User: The target is a bacterial DUF3276 family protein: MNVKNLTKGLKYKGEAEGKRQTYYVFEGSGYYFVISFKKNDPNTGNFNVVESDAVEYVLKKFSGSNGITAKDVFKASSKTRYFYGDLEALNVLYVLVATNRAKVDGRYKSMALYFNIK
The starting antibody Fv is: VH: QVQLQQSGPRLVRPSQTLSLTCAISGDSVTSSSAFWSWIRQSPSRGLEWLGRTIYNDGWRDDYAVSVKSRITVNPDTSRNQFTLQLNSVTPEDTALYYCAREPYRGHISSQGFDYWGQGTLVTVSS VL: QSALTQPASVSGSPGQSITISCTGTSSYDLGIFIVSWYQQHPDKAPKVLLYEISKRPSGVSSRFSGSKSGNTASLTISGLQAEDQADYHCSSRAGRGGIVFGGGTKLTVL

Predicted complex (target, then binder):
Amino acid sequence: MNVKNLTKGLKYKGEAEGKRQTYYVFEGSGYYFVISFKKNDPNTGNFNVVESDAVEYVLKKFSGSNGITAKDVFKASSKTRYFYGDLEALNVLYVLVATNRAKVDGRYKSMALYFNIK
Amino acid sequence: QVQLQQSGPRLVRPSQTLSLTCAISGDSVTSSSAFWSWIRQSPSRGLEWLGRTIYNDGWRDDYAVSVKSRITVNPDTSRNQFTLQLNSVTPEDTALYYCAREPYRGHISSQGFDYWGQGTLVTVSS
Amino acid sequence: QSALTQPASVSGSPGQSITISCTGTSSYDLGIFIVSWYQQHPDKAPKVLLYEISKRPSGVSSRFSGSKSGNTASLTISGLQAEDQADYHCSSRAGRGGIVFGGGTKLTVL
């Protein structure tokens, strides 16, 4: 899919380094795109969408927390309707990193990423 | 290969509960890769999404605002099916009801409804 | 209330290409405007034609294509055939408010 056309007119917010690839974050009205590109095609890739309300929920709930994972966020959200899986929570954490409201804690050697929320 | 087979009554009196069942073959109601949804269709309102459920570390449901106070979607893992319960029906609930599968790949945007039941026309009348 | 606007009807002749539009609002949080399209023949359940704007499921003809520009998604049917006469629905997620459908478009093949 041509993901570059989906971001036309949206504000670029920054990027986050995942385990296997870099994710680029764009802001629309009430949502964010979290975009990755295929290796050999700078216009083609995958996208994920997160709501701004979900980003703000995670920021409020986890502000000041260190060493949290996407699974921690997903499990803590069981009484909300923000997430239906930990991959959605991961994309929200990428938005927080791209907007300088969280950092990946690189000291962990794990299959999962660990995040420190400001 | 996925098939959805609906069953349930076609006539319901006002104030009663509408109950419909959707039996799944070729997939599991406990798959974390799909939502199990109910959609209805009427001449005046067209297609209306009513609600859905998905199993992922527990059941998570999601209901349309217009029916949220009256609707429940209940999975039955032993029979590999899910039911629609709509309470306190009125003639405005007369519609063709569908169950449908919605694939889920870990993001908020809909992947569409790739398999649909055959439909059940429910009339709400005294 | 539907936040997705479709034309009530469109028509075309066999062999022509036609386009059906689906327009969402930009002023309310419907999330990203990512559309799926359904074909519905009389007395039949809807059948998905496209999802994620332009992706075709296996078994859907390449005559059906999709695109998006801003808040308007388009379904294009090329090489119009008599069996394409049907109702066409667009759908998108309305953020946390669930999934919405457009009002539907009746395609007549003349």
What does the site look like?

Reply: Heavy CDR-H2 meets the target around Phe74, Arg81 and Tyr84. CDR-H3 reaches from target Tyr84 and Glu88 to the strand carrying Phe47, Val49 and Glu51, which the light chain also touches. Every structure and binding effect here is computed, not measured. Numbering is sequential along each chain; binder residues are marked heavy or light, and the rest are the target's.

User: Does the heavy N56R mutant outperform the start?

Reply: No, it is predicted to underperform. Arginine keeps this CDR-H2 asparagine's hydrogen bond to the Tyr84 backbone but rests against Tyr84 instead of Phe74. Heavy Asp57 picks up Phe74, while heavy His107 loses Asn48, apparently a poor trade.

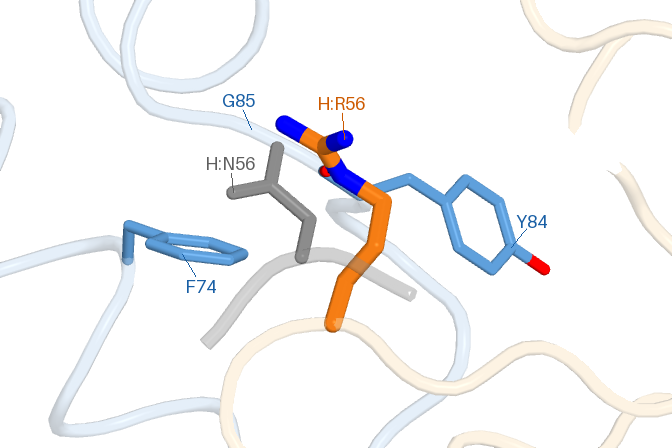
Heavy N56R, old side chain gray and new orange, with target Phe74 and Tyr84 in blue. Dashes in these pictures mark polar contacts in a single prediction; the text follows the consensus of the predictions, so the two can differ.

User: Is binding preserved with heavy Y104L and light G95E?

Reply: No, predicted binding falls sharply. In CDR-H3, heavy Tyr104 lies against Tyr84, Gly85 and Glu88, hydrogen-bonding to Glu88 and the Gly85 backbone. Light Gly95 grazes Glu51. The mutant cannot be placed reliably; losing the tyrosine or putting an acid near Glu51 could be responsible.

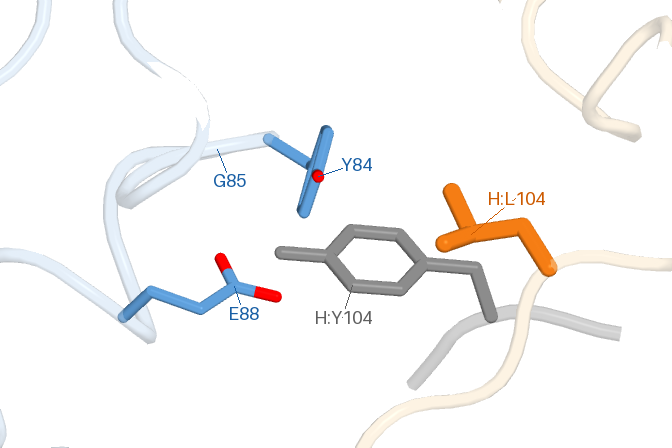
Heavy Y104L with target Tyr84, Gly85 and Glu88.

User: Would heavy Y104R strengthen the grip?

Reply: No, the modelled grip is far weaker, with no dependable pose. Arginine could in principle pair with Glu88, so the result suggests that this spot needs tyrosine's ring and hydroxyl more than a positive charge.

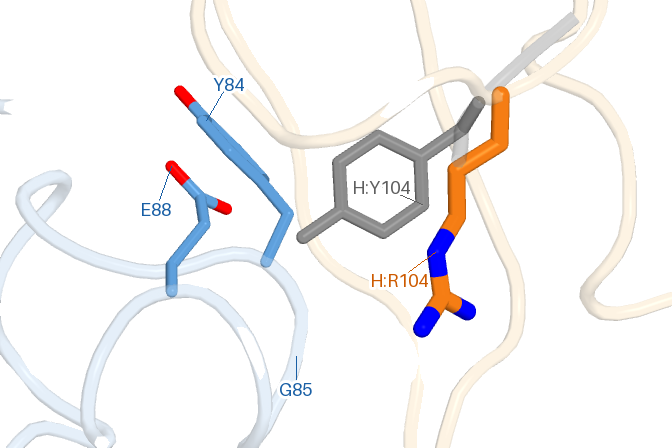
Heavy Y104R overlaid on the earlier pose, with target Tyr84 and Glu88.

User: True or false: heavy D61W changes binding very little.

Reply: True, as predicted. This CDR-H2 aspartate makes a salt bridge and a backbone hydrogen bond to Arg81, which tryptophan only brushes. Those links appear dispensable.

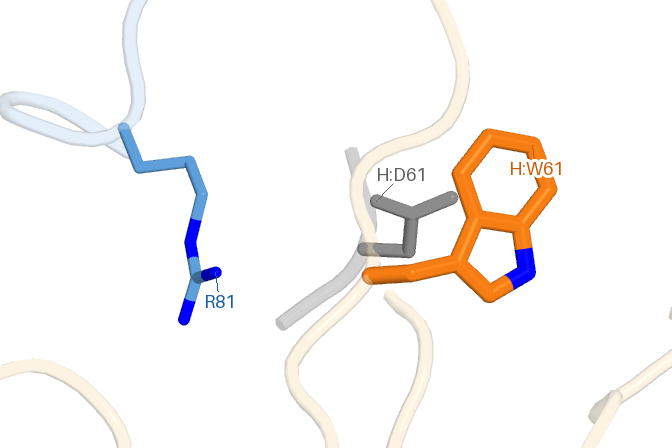
Heavy D61W with target Arg81.

User: Does light K55N make the binder stick better?

Reply: No, computed binding stays roughly level. The CDR-L2 lysine leans on Met1, whereas asparagine finds no lasting partner, and heavy Asp57 gains Phe74. That Met1 contact probably matters little.

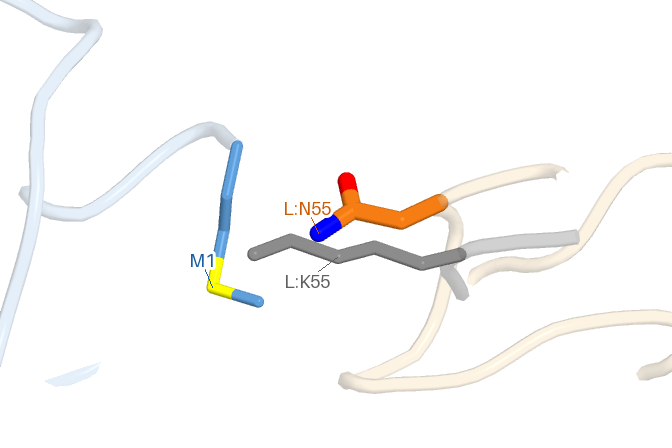
Light K55N with target Met1.

User: Do heavy Y104L and G106R make a weaker binder?

Reply: Yes, a much weaker one in the prediction, with its placement uncertain. The tyrosine's hydroxyl is gone, and arginine may crowd Asn48, Leu87 and Glu88, which heavy Gly106 skims. The two effects cannot be separated.

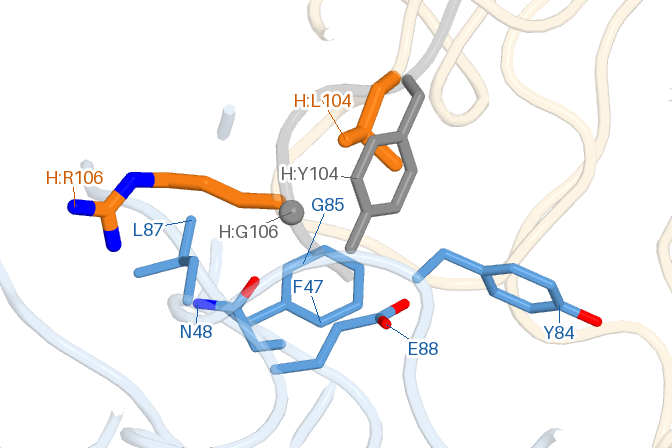
Heavy Y104L and G106R with target Asn48, Tyr84 and Glu88.

User: Does light S26Y outperform the running best?

Reply: No, they are predicted to perform alike. Neither residue holds a target contact at this CDR-L1 position, so the start remains the running best.

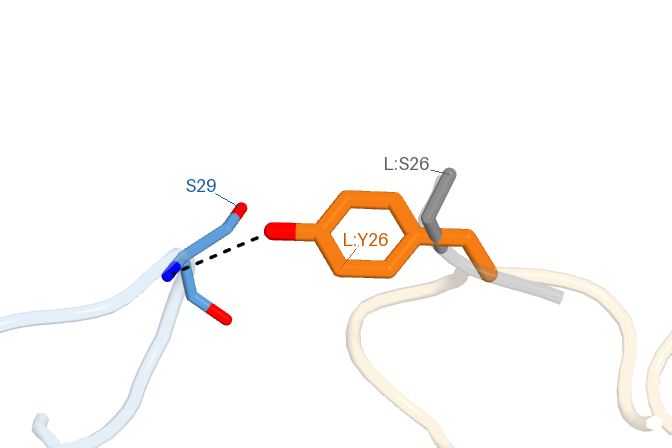
Light S26Y with target Ser29.

User: Is binding preserved with light Y28D and G31L?

Reply: Preserved and improved, by prediction, so both CDR-L1 edits carry forward. Light position 28 has no stable contact either way, and leucine, like the glycine before it, only grazes Tyr31. The contacts do not explain the gain.

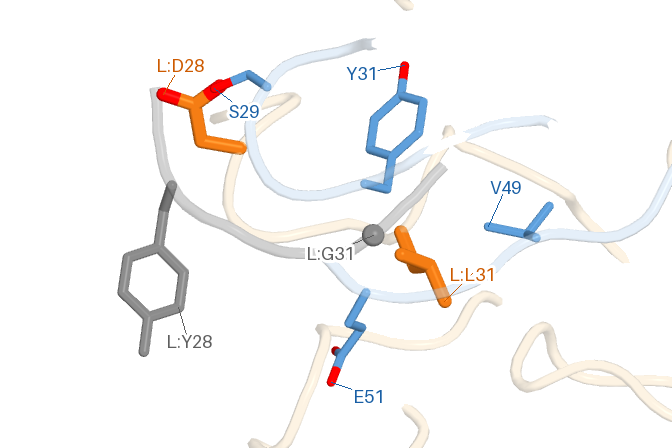
Light Y28D and G31L with target Ser29, Tyr31 and Val49.

User: Would heavy Y104R with light L31V strengthen the grip?

Reply: No, the expected grip weakens greatly, and no trustworthy pose emerges. Light Leu31 only brushes Tyr31, while heavy Y104R is already damaging alone, so losing tyrosine's fit against Gly85 and Glu88 is the likelier cause.

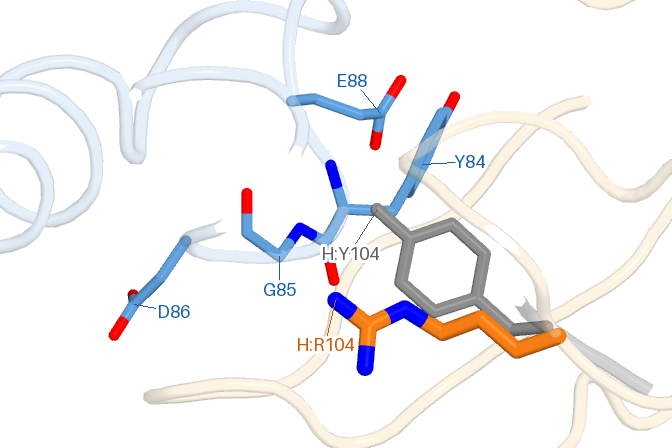
Heavy Y104R overlaid on the earlier pose, with target Tyr84, Gly85 and Glu88.

User: True or false: heavy R60I, D61M and H107I with light G95D change binding very little.

Reply: False; predicted binding deteriorates badly, leaving the pose unresolved. In CDR-H2, heavy Arg60 lies across Phe74, Ser78 and Tyr84 and hydrogen-bonds to Ser77 and the target backbone, which isoleucine's side chain cannot do. The other edits alter residues beside Arg81, Asn48 and Glu51, so blame may be shared.

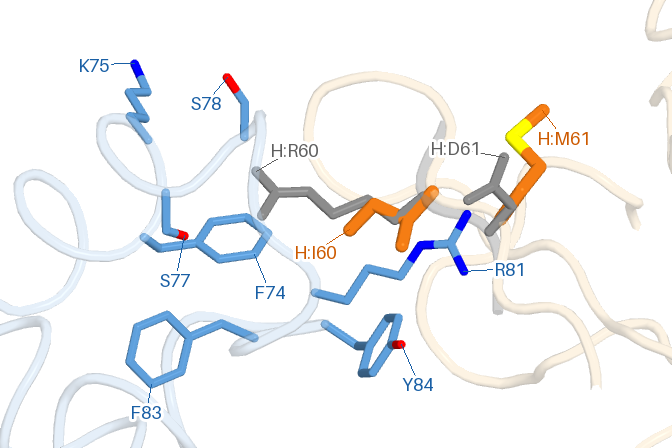
Heavy R60I and D61M overlaid on the earlier pose, with target Phe74, Arg81 and Tyr84.

User: Do heavy G106Y and H107S make the binder stick better?

Reply: No, modelled binding worsens. Tyrosine settles against Leu87, which glycine only skims. Serine keeps histidine's Asn48 contact and adds a hydrogen bond to the Val49 backbone, and heavy Asp62 gains one to Tyr84. These added contacts leave the decline unexplained.

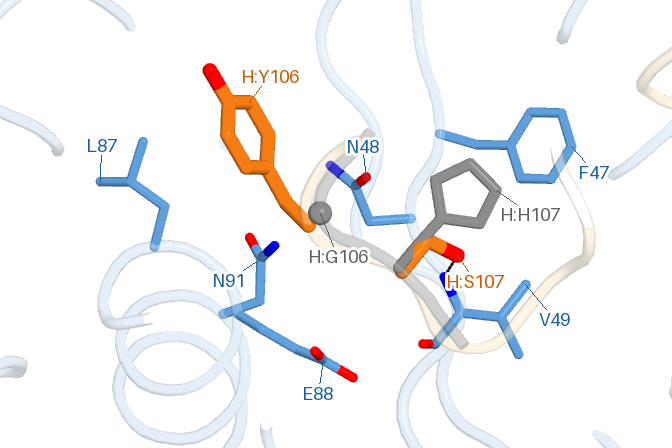
Heavy G106Y and H107S with target Asn48, Val49 and Leu87.

User: Do heavy I54W and H107P with light I34M and K55V make a weaker binder?

Reply: Yes, far weaker by prediction, without a credible pose. Beforehand, heavy Ile54 touches Tyr84, heavy His107 touches Asn48 and light Ile34 touches Phe47, while light Lys55 is unengaged. Tryptophan might crowd Tyr84, or proline might distort CDR-H3, but neither is isolated.

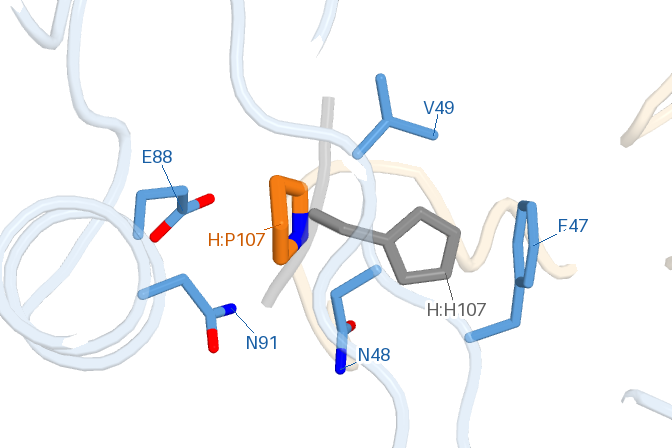
Heavy H107P with target Phe47, Asn48 and Val49.

User: Does the mutant with heavy D57Y and S109Y plus light D29N and E52V outperform the running best?

Reply: Yes, it is predicted to, and becomes the running best. Heavy Tyr57 extends aspartate's contacts with Phe74 and Lys75 along the helix to Lys71. Heavy Tyr109, replacing an unengaged serine, lies against Phe47 and hydrogen-bonds to its backbone. Light Val52 sits more firmly on Met1, and light position 29 still has no partner. Elsewhere, heavy His107 hydrogen-bonds to Asn48 and heavy Ile108 reaches Glu88, while heavy Arg60 loses Ser77. Broader aromatic packing plausibly helps, though the credit belongs to the set.

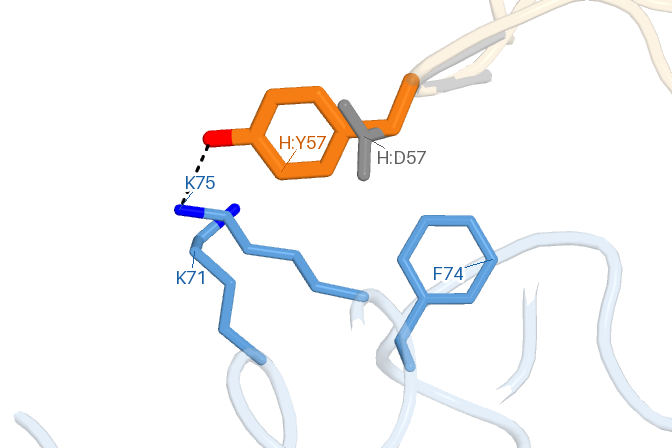
Heavy D57Y with target Lys71, Phe74 and Lys75.

User: Is binding preserved with heavy R60K, Y104R, G106Y and H107S?

Reply: No, computed binding is greatly reduced, and the pose is unreliable. The edits replace residues that hydrogen-bond to Phe83, Gly85, Glu88 and Asn48. Heavy Y104R may suffice, though the G106Y and H107S pair is also unfavorable separately.

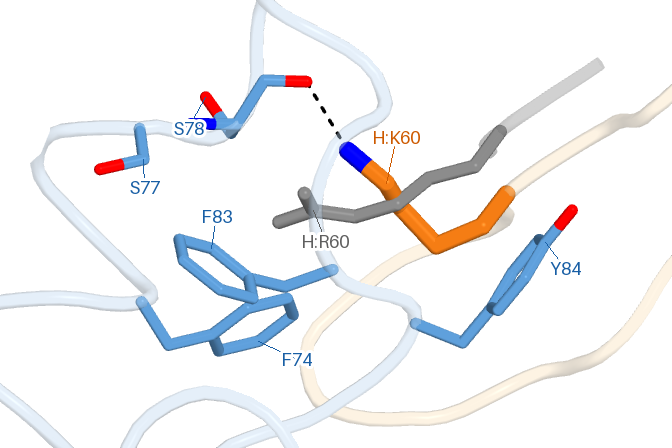
Heavy R60K with target Phe74, Phe83 and Tyr84.

User: Would heavy R60W strengthen the grip?

Reply: No, the predicted grip weakens. Tryptophan still covers Phe74, Ser78 and Tyr84 but lacks arginine's hydrogen bond to the Phe83 backbone, and heavy Ile108 loses Glu88. Packing alone seems insufficient here.

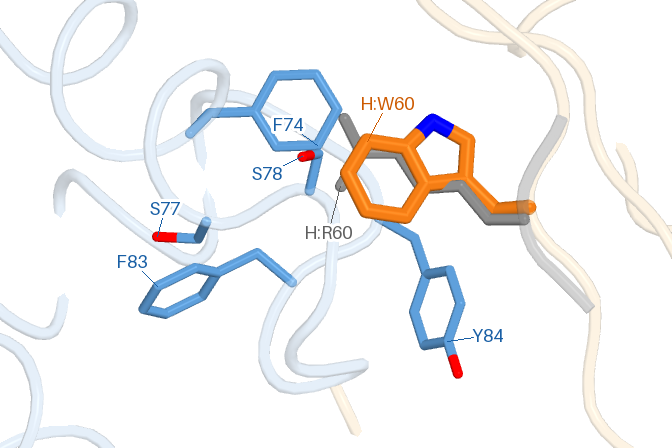
Heavy R60W with target Phe74, Ser78, Phe83 and Tyr84.

User: True or false: heavy I108W changes binding very little.

Reply: False; modelled binding improves, and the edit is kept. This CDR-H3 isoleucine touches Val49, Glu51 and Glu88. Tryptophan trades Glu88 for Tyr31 and hydrogen-bonds to Glu51 and, through its backbone, Asn48. Heavy Gly106 takes over from heavy His107 in hydrogen-bonding to Asn48, and heavy Asp61 regains its Arg81 salt bridge. A broad ring with an NH donor probably suits this partly hydrophobic, partly acidic patch.

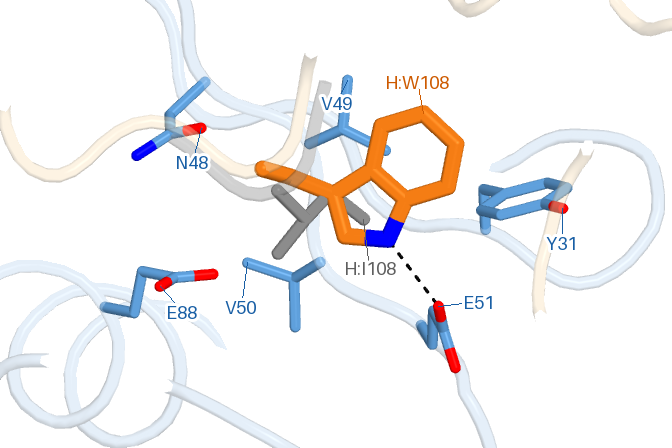
Heavy I108W with target Tyr31, Asn48, Val49 and Glu51.

User: Do heavy N56M, R60S and G106L with light V52M make a weaker binder?

Reply: Yes, predicted binding is far weaker, with no convincing placement. Heavy Asn56 and Arg60 hydrogen-bond to the target backbone, heavy Gly106 to Asn48, and light Val52 brushes Met1. Methionine lacks asparagine's amide and serine lacks arginine's reach, which may explain part of the loss.

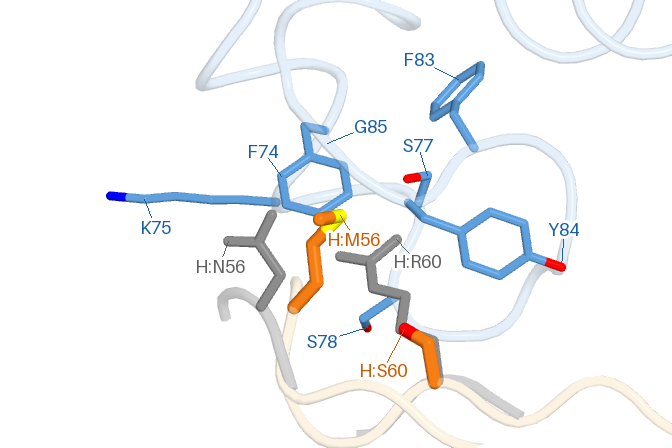
Heavy R60S and N56M overlaid on the earlier pose, with target Phe74, Phe83 and Tyr84.

User: Which design is best overall?

Reply: The one carrying heavy D57Y, I108W and S109Y with light Y28D, D29N, G31L and E52V. It is predicted to bind far better than the start, with a confidently modelled interface.

Its sequence is: VH: QVQLQQSGPRLVRPSQTLSLTCAISGDSVTSSSAFWSWIRQSPSRGLEWLGRTIYNYGWRDDYAVSVKSRITVNPDTSRNQFTLQLNSVTPEDTALYYCAREPYRGHWYSQGFDYWGQGTLVTVSS VL: QSALTQPASVSGSPGQSITISCTGTSSDNLLIFIVSWYQQHPDKAPKVLLYVISKRPSGVSSRFSGSKSGNTASLTISGLQAEDQADYHCSSRAGRGGIVFGGGTKLTVL

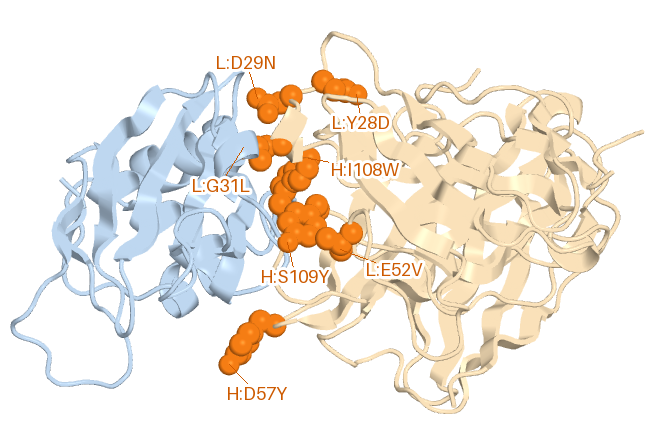
The final complex, target pale blue and binder pale orange, with side chains that differ from the start as orange spheres.

User: What does this target want from a binder?

Reply: The predictions favor side chains that both pack and hydrogen-bond: heavy Tyr104 against Tyr84, Gly85 and Glu88; heavy Arg60 and Asn56 against Phe74 and the backbone around Tyr84; and heavy Trp108 across Tyr31, Val49 and Glu51.

With less individual evidence, they favor heavy Tyr57 on the Phe74 helix and heavy Tyr109 on Phe47. In the final model, light Leu31, Ile32 and Ile34 cover the hydrophobic surface around Phe33 and Phe47, while light Arg93 and Arg96 pair with Glu51.

Heavy position 61 and light positions 26 and 55 tolerate the single edits tried. The predictions discourage replacing heavy Tyr104, Arg60 or Asn56, and every mutant that enlarges heavy Gly106 or replaces heavy His107 fares worse, though always alongside other edits.